# Mutating a nanobody against SMF-1

Target, the bacterial major fimbrial subunit SMF-1: MLAAAPLAANAADGTITFNGKVTDKTCTISTPGGKDFAVNLPTVSKNTLATAGAVAGRTPFAINLTKCSAGNVATYFEPGSTVDFNTGRLLNQASANAATNVQLQLLGSNNQVLPIKAAGAGLAQTNSQWVTVGTDGSADLNYYAEYYATAAATPGDVTSSVKYTIIYN

Starting nanobody, numbered sequentially along its chain: QVQLQESGGGLVQAGGSLRLSCAVSGITVSIAAMYWYRQAPGKQRELVAIIFRSGSTYYADSAKGRFTISRDNTKNTVYLQMDNLKPEDTAVYYCNAYRGRRDYWGQGTQVTVSS

The predicted pose of the binder on its target:
């Protein structure tokens, strides 16, 4: 007696499911320098950045939002080609006279490190705090940037960038 | 009910000064972002200045260094001091507030700068 074996239906190795949400919530970006703004860190000595893990030049910056939908807002700093994928720090992109062994580190308003890495669904990035929109529709998102030595830094220019997106909950 | 009323516009020679006032009711100016816009004939309304809740300010490039936004919390009034006025500043100036996902506008005050 021979029974017909069922044919295999699927030879794929696995399924990736992508989940997300698009909202009609909005803000206007009203940062005084515009939505494409610069953060200028102080000039520091290589001697201040002489060992791995040394930090210097912590510089505040903000994203000012107006005419927002009610709720909570945060900045999502986009992981991308300017970001060290393993650490979530910004790579030095200076084209000439570049300093070496130095990256830029972001911090949240709590002065805690904000690695530029993806967050889980519905979550802000680590130390990118949710801010409640005021009754006037405004919110201020406050951060810091600083130099971070990956080894003894060499003198030179430090330039980097990151794209950012306002996220809502 | 929110009401905004502008005043202080007029005719002025180039290089002159005006101070605009916006009397506000229904919103407390000390705890709300407040805005000045302007609209020249045939043009879209454009942002001129913001005073944030903190007292920090924003200015459009056309206004920087010449215009100053301020507020008087006891009178619940917002001001726009306009110095070194130019003919291209000729417009209707509007005070604006935002609350509950709504814009509130005053009636506007005309500023005319002659050469």
């Amino acid at each position: 007696m021979l029974a017909a074996a069922p044919l295999a239906a699927n030879a794929a190795d696995g399924t990736i499911t992508f989940n997300g949400k698009v909202t009609d919530k909005t803000c206007t970006i009203s940062t005084p320098g515009g939505k494409d703004f610069a953060v200028n860190l102080p000039t520091v000595s290589k001697n201040t950045l002489a060992t791995a893990g040394a930090v210097a030049g912590r510089t505040p910056f903000a994203i000012n939002l107006t005419k927002c939908s009610a709720g909570n807002v945060a900045t999502y700093f986009e992981p991308g080609s300017t970001v060290d994928f393993n650490t979530g720090r910004l790579l030095n992109q200076a084209s000439a006279n570049a300093a070496t062994n130095v990256q830029l580190q972001l911090l949240g308003s709590n002065n805690q490190v904000l690695p530029i890495k993806a967050a889980g669904a519905g979550l802000a990035q680590t130390n990118s705090q949710w801010v409640t929109v005021g009754t006037d529709g405004s919110a201020d998102l406050n951060y810091y940037a600083e130099y971070y030595a990956t080894a003894a830094a060499t003198p030179g220019d430090v330039t980097s960038s990151v794209k950012y997106t306002i996220i809502y909950n | 009910q929110v009401q905004l009323q502008e005043s202080g516009g007029g005719l002025v020679q180039a290089g002159g000064s005006l101070r605009l006032s916006c009397a506000v009711s229904g919103i407390t100016v000390s705890i709300a972002a407040m805005y000045w816009y302007r609209q020249a004939p045939g043009k879209q309304r454009e942002l001129v200045a913001i005073i944030f809740r903190s007292g920090s300010t924003y200015y459009a490039d056309s206004a920087k260094g010449r215009f100053t936004i301020s507020r008087d919390n006891t009178k619940n009034t917002v001001y726009l001091q306009m110095d070194n006025l130019k003919p291209e500043d000729t417009a209707v100036y509007y005070c604006n507030a935002y609350r509950g996902r709504r814009d509130y506008w005053g009636q506007g005050t005309q500023v005319t700068v002659s050469s």

All structures and binding effects described here are computed predictions, not laboratory measurements.

## Y35E

What happens when the binder's Tyr35, in CDR1, becomes glutamate?

Prediction: Predicted affinity is much lower. Tyr35 rests against the target's Thr66 and Lys67, whereas the variant cannot be placed reliably. Glutamate could in principle pair with lysine, but apparently cannot replace the ring's packing.

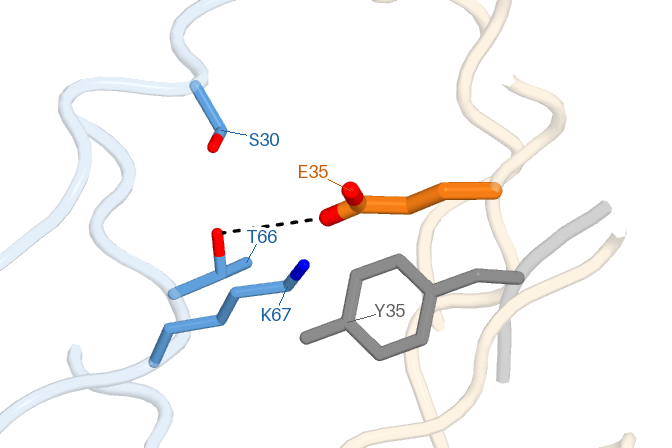
Y35E beside target Ser30, Thr66 and Lys67, with the old side chain gray, the new one orange and target residues blue. Throughout, dashed lines are the polar contacts of just the one model drawn; the text counts only contacts that most of the models share.

## R99P+R101T

What if CDR3 trades Arg99 for proline and Arg101 for threonine?

Prediction: The variant has far lower predicted affinity. The arginines only graze the target's Thr135 and Ser69, respectively, yet no dependable binding position remains. Such light contacts do not explain the loss; proline may distort the loop.

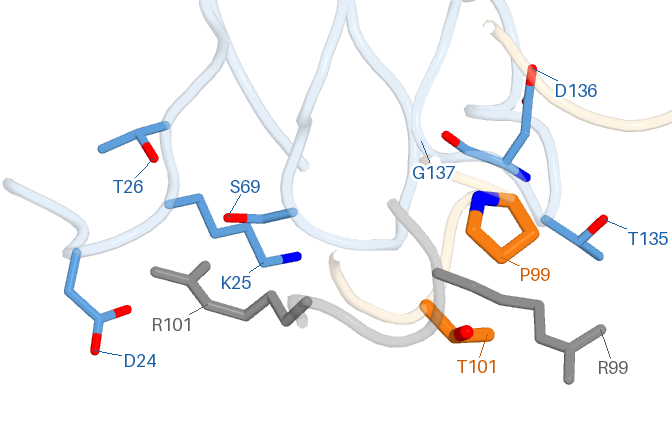
R99P+R101T laid onto the parent's pose, near target Ser69, Thr135 and Asp136.

## F52P+D103P

How do prolines fare in place of CDR2's Phe52 and CDR3's Asp103?

Prediction: They give much lower predicted affinity. In the parent, Phe52 lies against target Ser30, Asn64 and Thr66, and Asp103 forms a salt bridge with target Lys67. The variant's placement is uncertain, and the lost ring, lost charge or constrained backbone could each contribute.

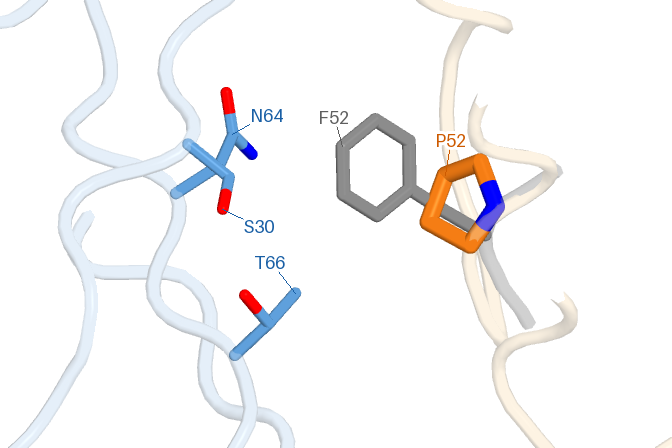
F52P laid onto the parent's pose, beside target Ser30, Asn64 and Thr66.

## N96E

What does glutamate do in place of Asn96 in CDR3?

Prediction: Predicted affinity ends up far lower. Asn96 hydrogen-bonds to target Lys67, while the variant yields no convincing complex. Despite its complementary charge, glutamate may be too long, or may repel the binder's Asp103, which already engages that lysine.

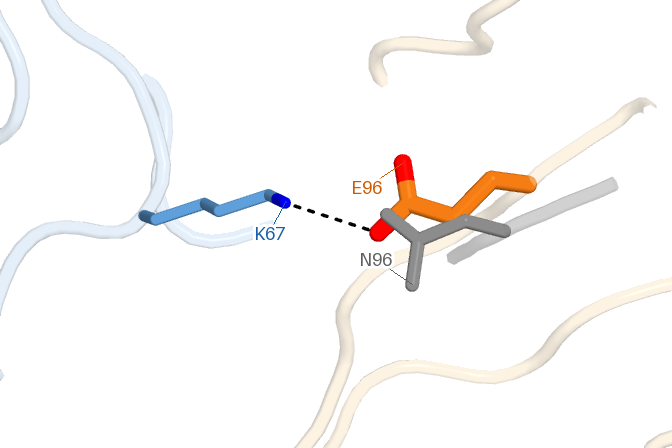
N96E beside target Lys67.

## R53S+Y98L

What follows when CDR2's Arg53 becomes serine and CDR3's Tyr98 becomes leucine?

Prediction: Much lower predicted affinity follows. Arg53 makes a salt bridge to target Asp136 and hydrogen bonds to target Ser138, while Tyr98 lies against target Lys67 and Gly137. The variant has no trustworthy orientation, and the two mutations' effects cannot be separated.

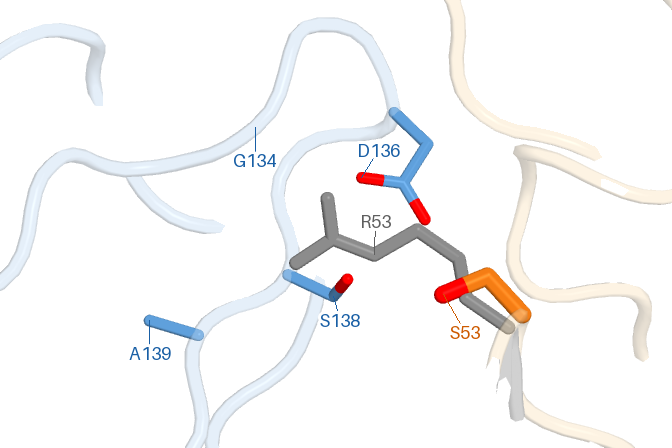
R53S laid onto the parent's pose, near target Asp136 and Ser138.

## Y35S+Y98F

How does the binder respond to serine for Tyr35 and phenylalanine for Tyr98?

Prediction: Its predicted affinity is sharply lower. Both tyrosines press against target Lys67 in the parent, but the variant's contacts are unresolved. Losing the ring at 35, the hydroxyl at 98, or both may be responsible.

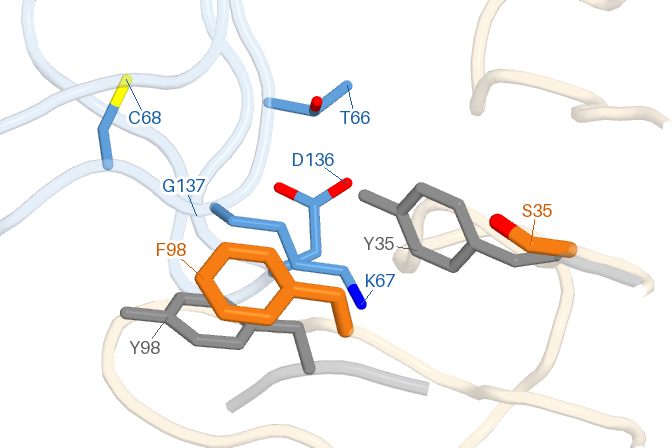
Y35S+Y98F laid onto the parent's pose, around target Thr66, Lys67 and Gly137.

## Y98S+R101W

What if CDR3 carries serine instead of Tyr98 and tryptophan instead of Arg101?

Prediction: Predicted affinity is far lower than the parent's. Serine lacks the ring that meets target Lys67 and Gly137, and tryptophan adds bulk where Arg101 merely brushes target Ser69. With no clear binding mode for the variant, either could be the cause.

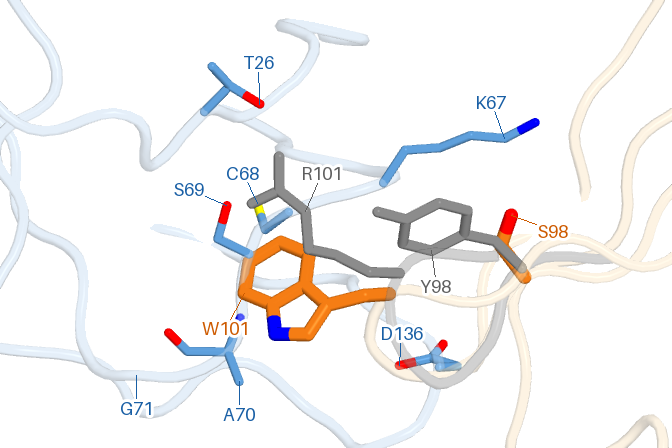
Y98S+R101W laid onto the parent's pose, near target Lys67, Cys68 and Ser69.

## Y35F+I50P

What comes of pairing phenylalanine at binder position 35 with proline for CDR2's Ile50?

Prediction: The pair gives much lower predicted affinity. Phenylalanine keeps the ring that meets target Thr66 and Lys67, and Ile50 hardly reaches target Ser30, yet the variant finds no reliable fit. Proline, which lacks a backbone hydrogen-bond donor, may disrupt the binder's local structure.

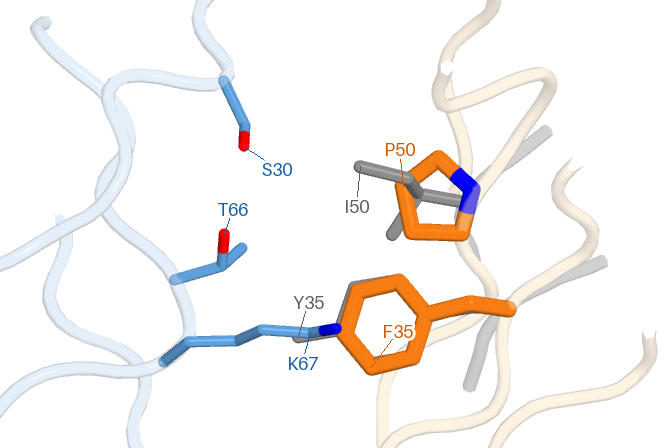
Y35F+I50P beside target Ser30, Thr66 and Lys67.

## Y98L+R99K

How does CDR3 fare with leucine for Tyr98 and lysine for Arg99?

Prediction: Predicted affinity is substantially lower. Lysine preserves the charge of a residue that only skims target Thr135, whereas leucine removes the ring lying on target Lys67 and Gly137. That makes Y98L the likelier cause, though it is not isolated and the variant's position is uncertain.

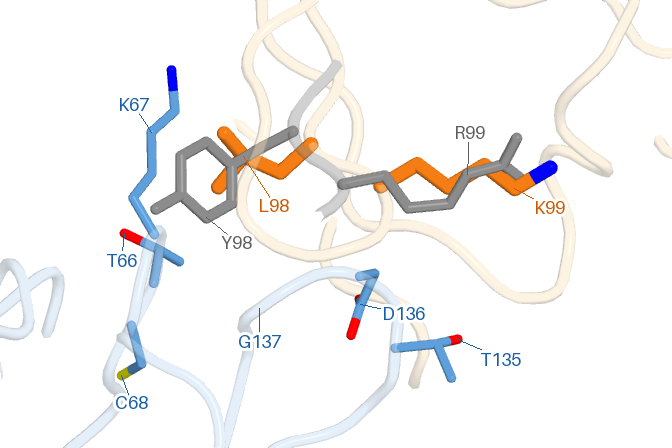
Y98L+R99K laid onto the parent's pose, near target Lys67, Thr135 and Gly137.

## F52L

What happens when leucine replaces Phe52 in CDR2?

Prediction: Predicted affinity is higher, and this variant replaces the starting design as the parent. Phe52 touches target Ser30, Asn64 and Thr66; Leu52 keeps only Asn64, on a strand, while the binder's Tyr58 now settles against Ser30. The smaller hydrophobic side chain may let its neighbors fit more closely.

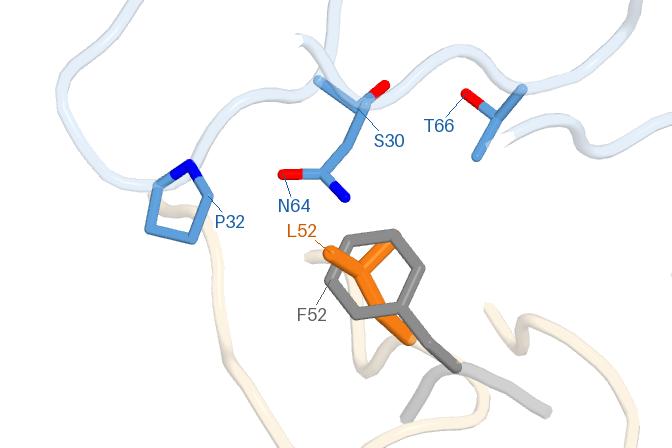
F52L beside target Ser30, Pro32, Asn64 and Thr66.

## Y98D+R99Y

What if Tyr98 becomes aspartate and its CDR3 neighbor Arg99 becomes tyrosine?

Prediction: The result is far lower predicted affinity. The ring against target Lys67 is gone, and no credible complex emerges. Apparently a negative charge and a tyrosine one position along do not make up for it.

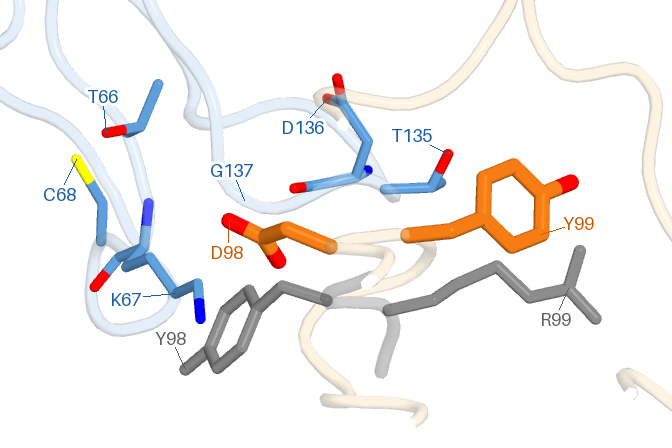
Y98D+R99Y laid onto the parent's pose, near target Lys67, Thr135 and Gly137.

## Y35F+Y58R

What do phenylalanine for CDR1's Tyr35 and arginine for CDR2's Tyr58 do together?

Prediction: They give higher predicted affinity, and both are carried forward. Phe35 retains the packing against target Thr66 and Lys67, so the hydroxyl seems dispensable. Where Tyr58 touched target Ser30, Arg58 lies along Asn64 and forms a salt bridge with Asp140, both on target strands.

The binder also shifts. Its Leu52 moves from target Asn64 to Ser138, and its Ala33 loses a backbone hydrogen bond to target Asp136. Its Arg53 exchanges the Asp136 salt bridge for a backbone hydrogen bond and also bonds to target Thr135. The new charge pair plausibly helps, but neither mutation can be credited alone.

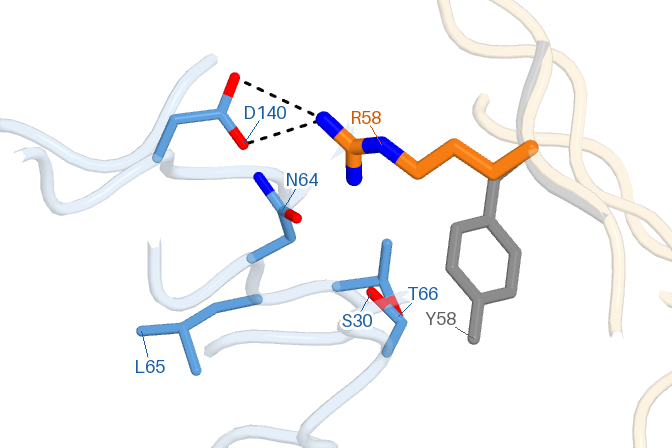
Y58R with the old binder laid onto the new pose, near target Ser30, Asn64 and Asp140.

## R58Y+Y98D

What happens if the binder's Arg58 returns to tyrosine while Tyr98 becomes aspartate?

Prediction: Predicted affinity is much lower. The mutations remove the arginine paired with target Asp140 and the tyrosine that rests on target Lys67 and hydrogen-bonds to its backbone. Either loss could explain why the variant has no well-defined placement.

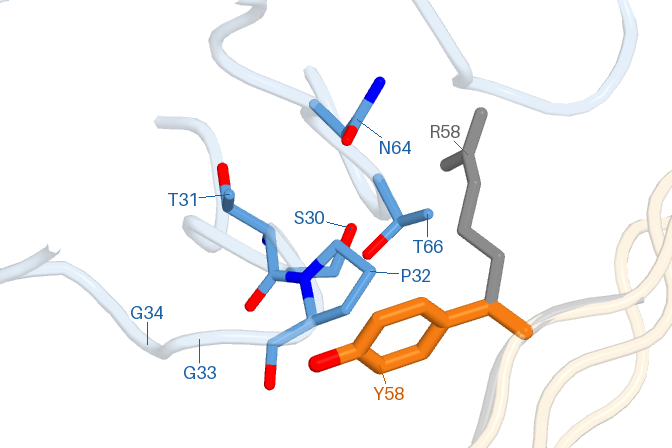
R58Y laid onto the parent's pose, near target Ser30, Pro32 and Asn64.

## R53S+R101S

How do serines fare in place of CDR2's Arg53 and CDR3's Arg101?

Prediction: Predicted affinity is higher, making this the new parent. Ser53 gives up arginine's hydrogen bond to target Thr135, but keeps the packing and backbone bond to target Asp136 and adds another hydrogen bond to it. Ser101 lightly brushes target Cys68, Ser69 and Ala70, where Arg101 had no consistent contact.

A short hydroxyl side chain may suit these target loops, though the mutations are not separated. The earlier loss with R53S+Y98L may therefore reflect Y98L or the different parent.

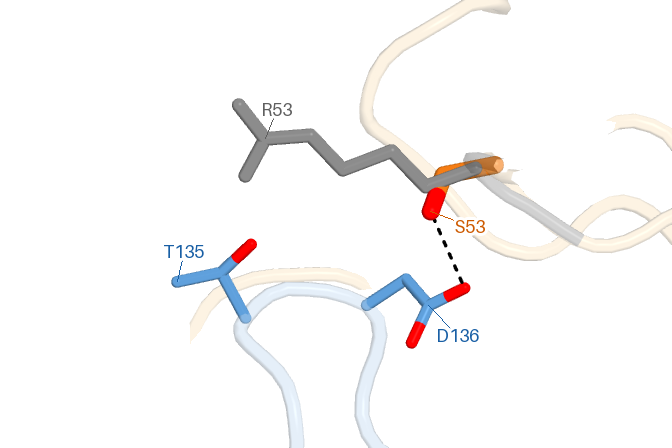
R53S beside target Thr135 and Asp136.

## R99L+G100R

What if CDR3 takes leucine for Arg99 and arginine for Gly100?

Prediction: This variant has higher predicted affinity and becomes the parent. Leu99 still lies against target Thr135, without Arg99's hydrogen bonds to it. Arg100 makes a backbone-to-backbone hydrogen bond with that threonine, which Gly100 scarcely reached. Elsewhere, the binder's Ile50 and Asp103 lose packing against target Thr66 and Lys67, respectively. Because the new bond uses the main chain, the gain may owe more to loop shape than to Arg100's charge.

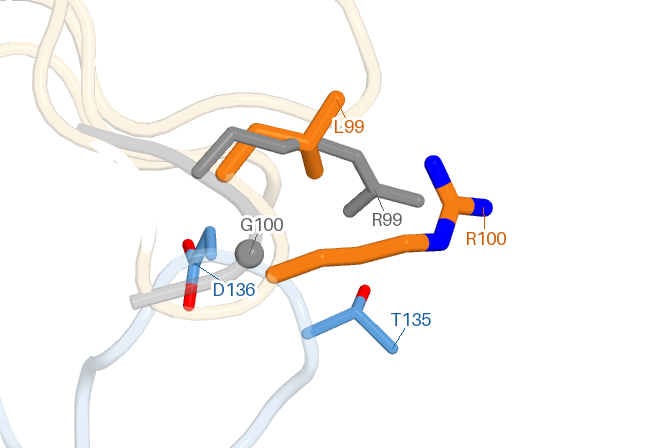
R99L+G100R beside target Thr135 and Asp136.

## Y98D

What does aspartate do on its own in place of the binder's Tyr98?

Prediction: Predicted affinity is lower, so the parent stays. Tyr98 fits against target Lys67, Cys68 and Gly137 and hydrogen-bonds to the Cys68 backbone. Asp98 retains only the packing against Lys67, suggesting that tyrosine's reach across both target loops matters more than an added negative charge.

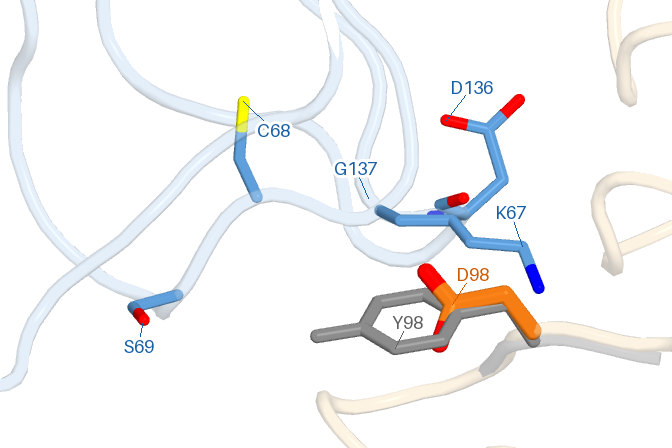
Y98D near target Lys67, Cys68 and Gly137.

## Y35F+F52L+R53S+Y58R+R99L+G100R+R101S

The best design overall combines these mutations: QVQLQESGGGLVQAGGSLRLSCAVSGITVSIAAMFWYRQAPGKQRELVAIILSSGSTRYADSAKGRFTISRDNTKNTVYLQMDNLKPEDTAVYYCNAYLRSRDYWGQGTQVTVSS

Its predicted affinity is much higher than the starting nanobody's, and its interface is modelled with confidence.

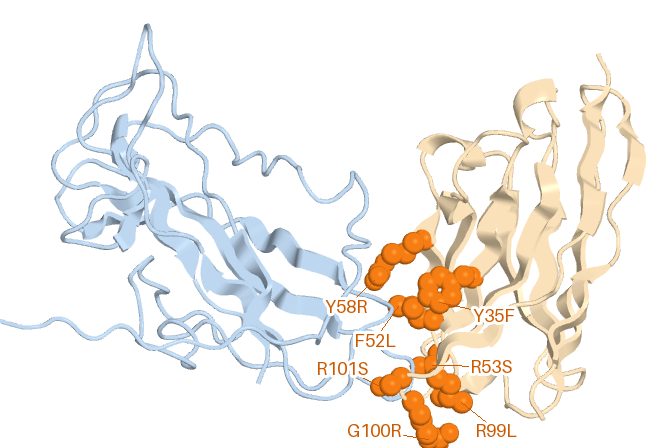
The whole final complex, with the target pale blue, the binder pale orange and side chains that differ from the start as orange spheres.

## What does SMF-1 want from a binder?

Around target Lys67, the predictions favor aromatic rings at binder positions 35 and 98, hydrogen bonds from Asn96 and framework Tyr37, and a salt bridge from Asp103. Phenylalanine serves at 35, while every variant replacing Tyr98 has lower predicted affinity.

Along the target loop from Thr135 to Ser138, they favor compact packing from the binder's Ala33, Leu52 and Leu99, a small hydrogen-bonding side chain at 53 and a backbone bond from position 100. On either side, binder Arg58 pairs with target Asp140 and bonds to target Ser30, while binder Ser101 bonds to the backbone of target Ala70. Most of these mutations arrive in pairs, so their individual shares are uncertain.

The predictions argue against acids at binder positions 35, 96 or 98, however close the target's lysine lies. Variants with proline at 50, 52, 99 or 103 also fare poorly, although each carries a second mutation.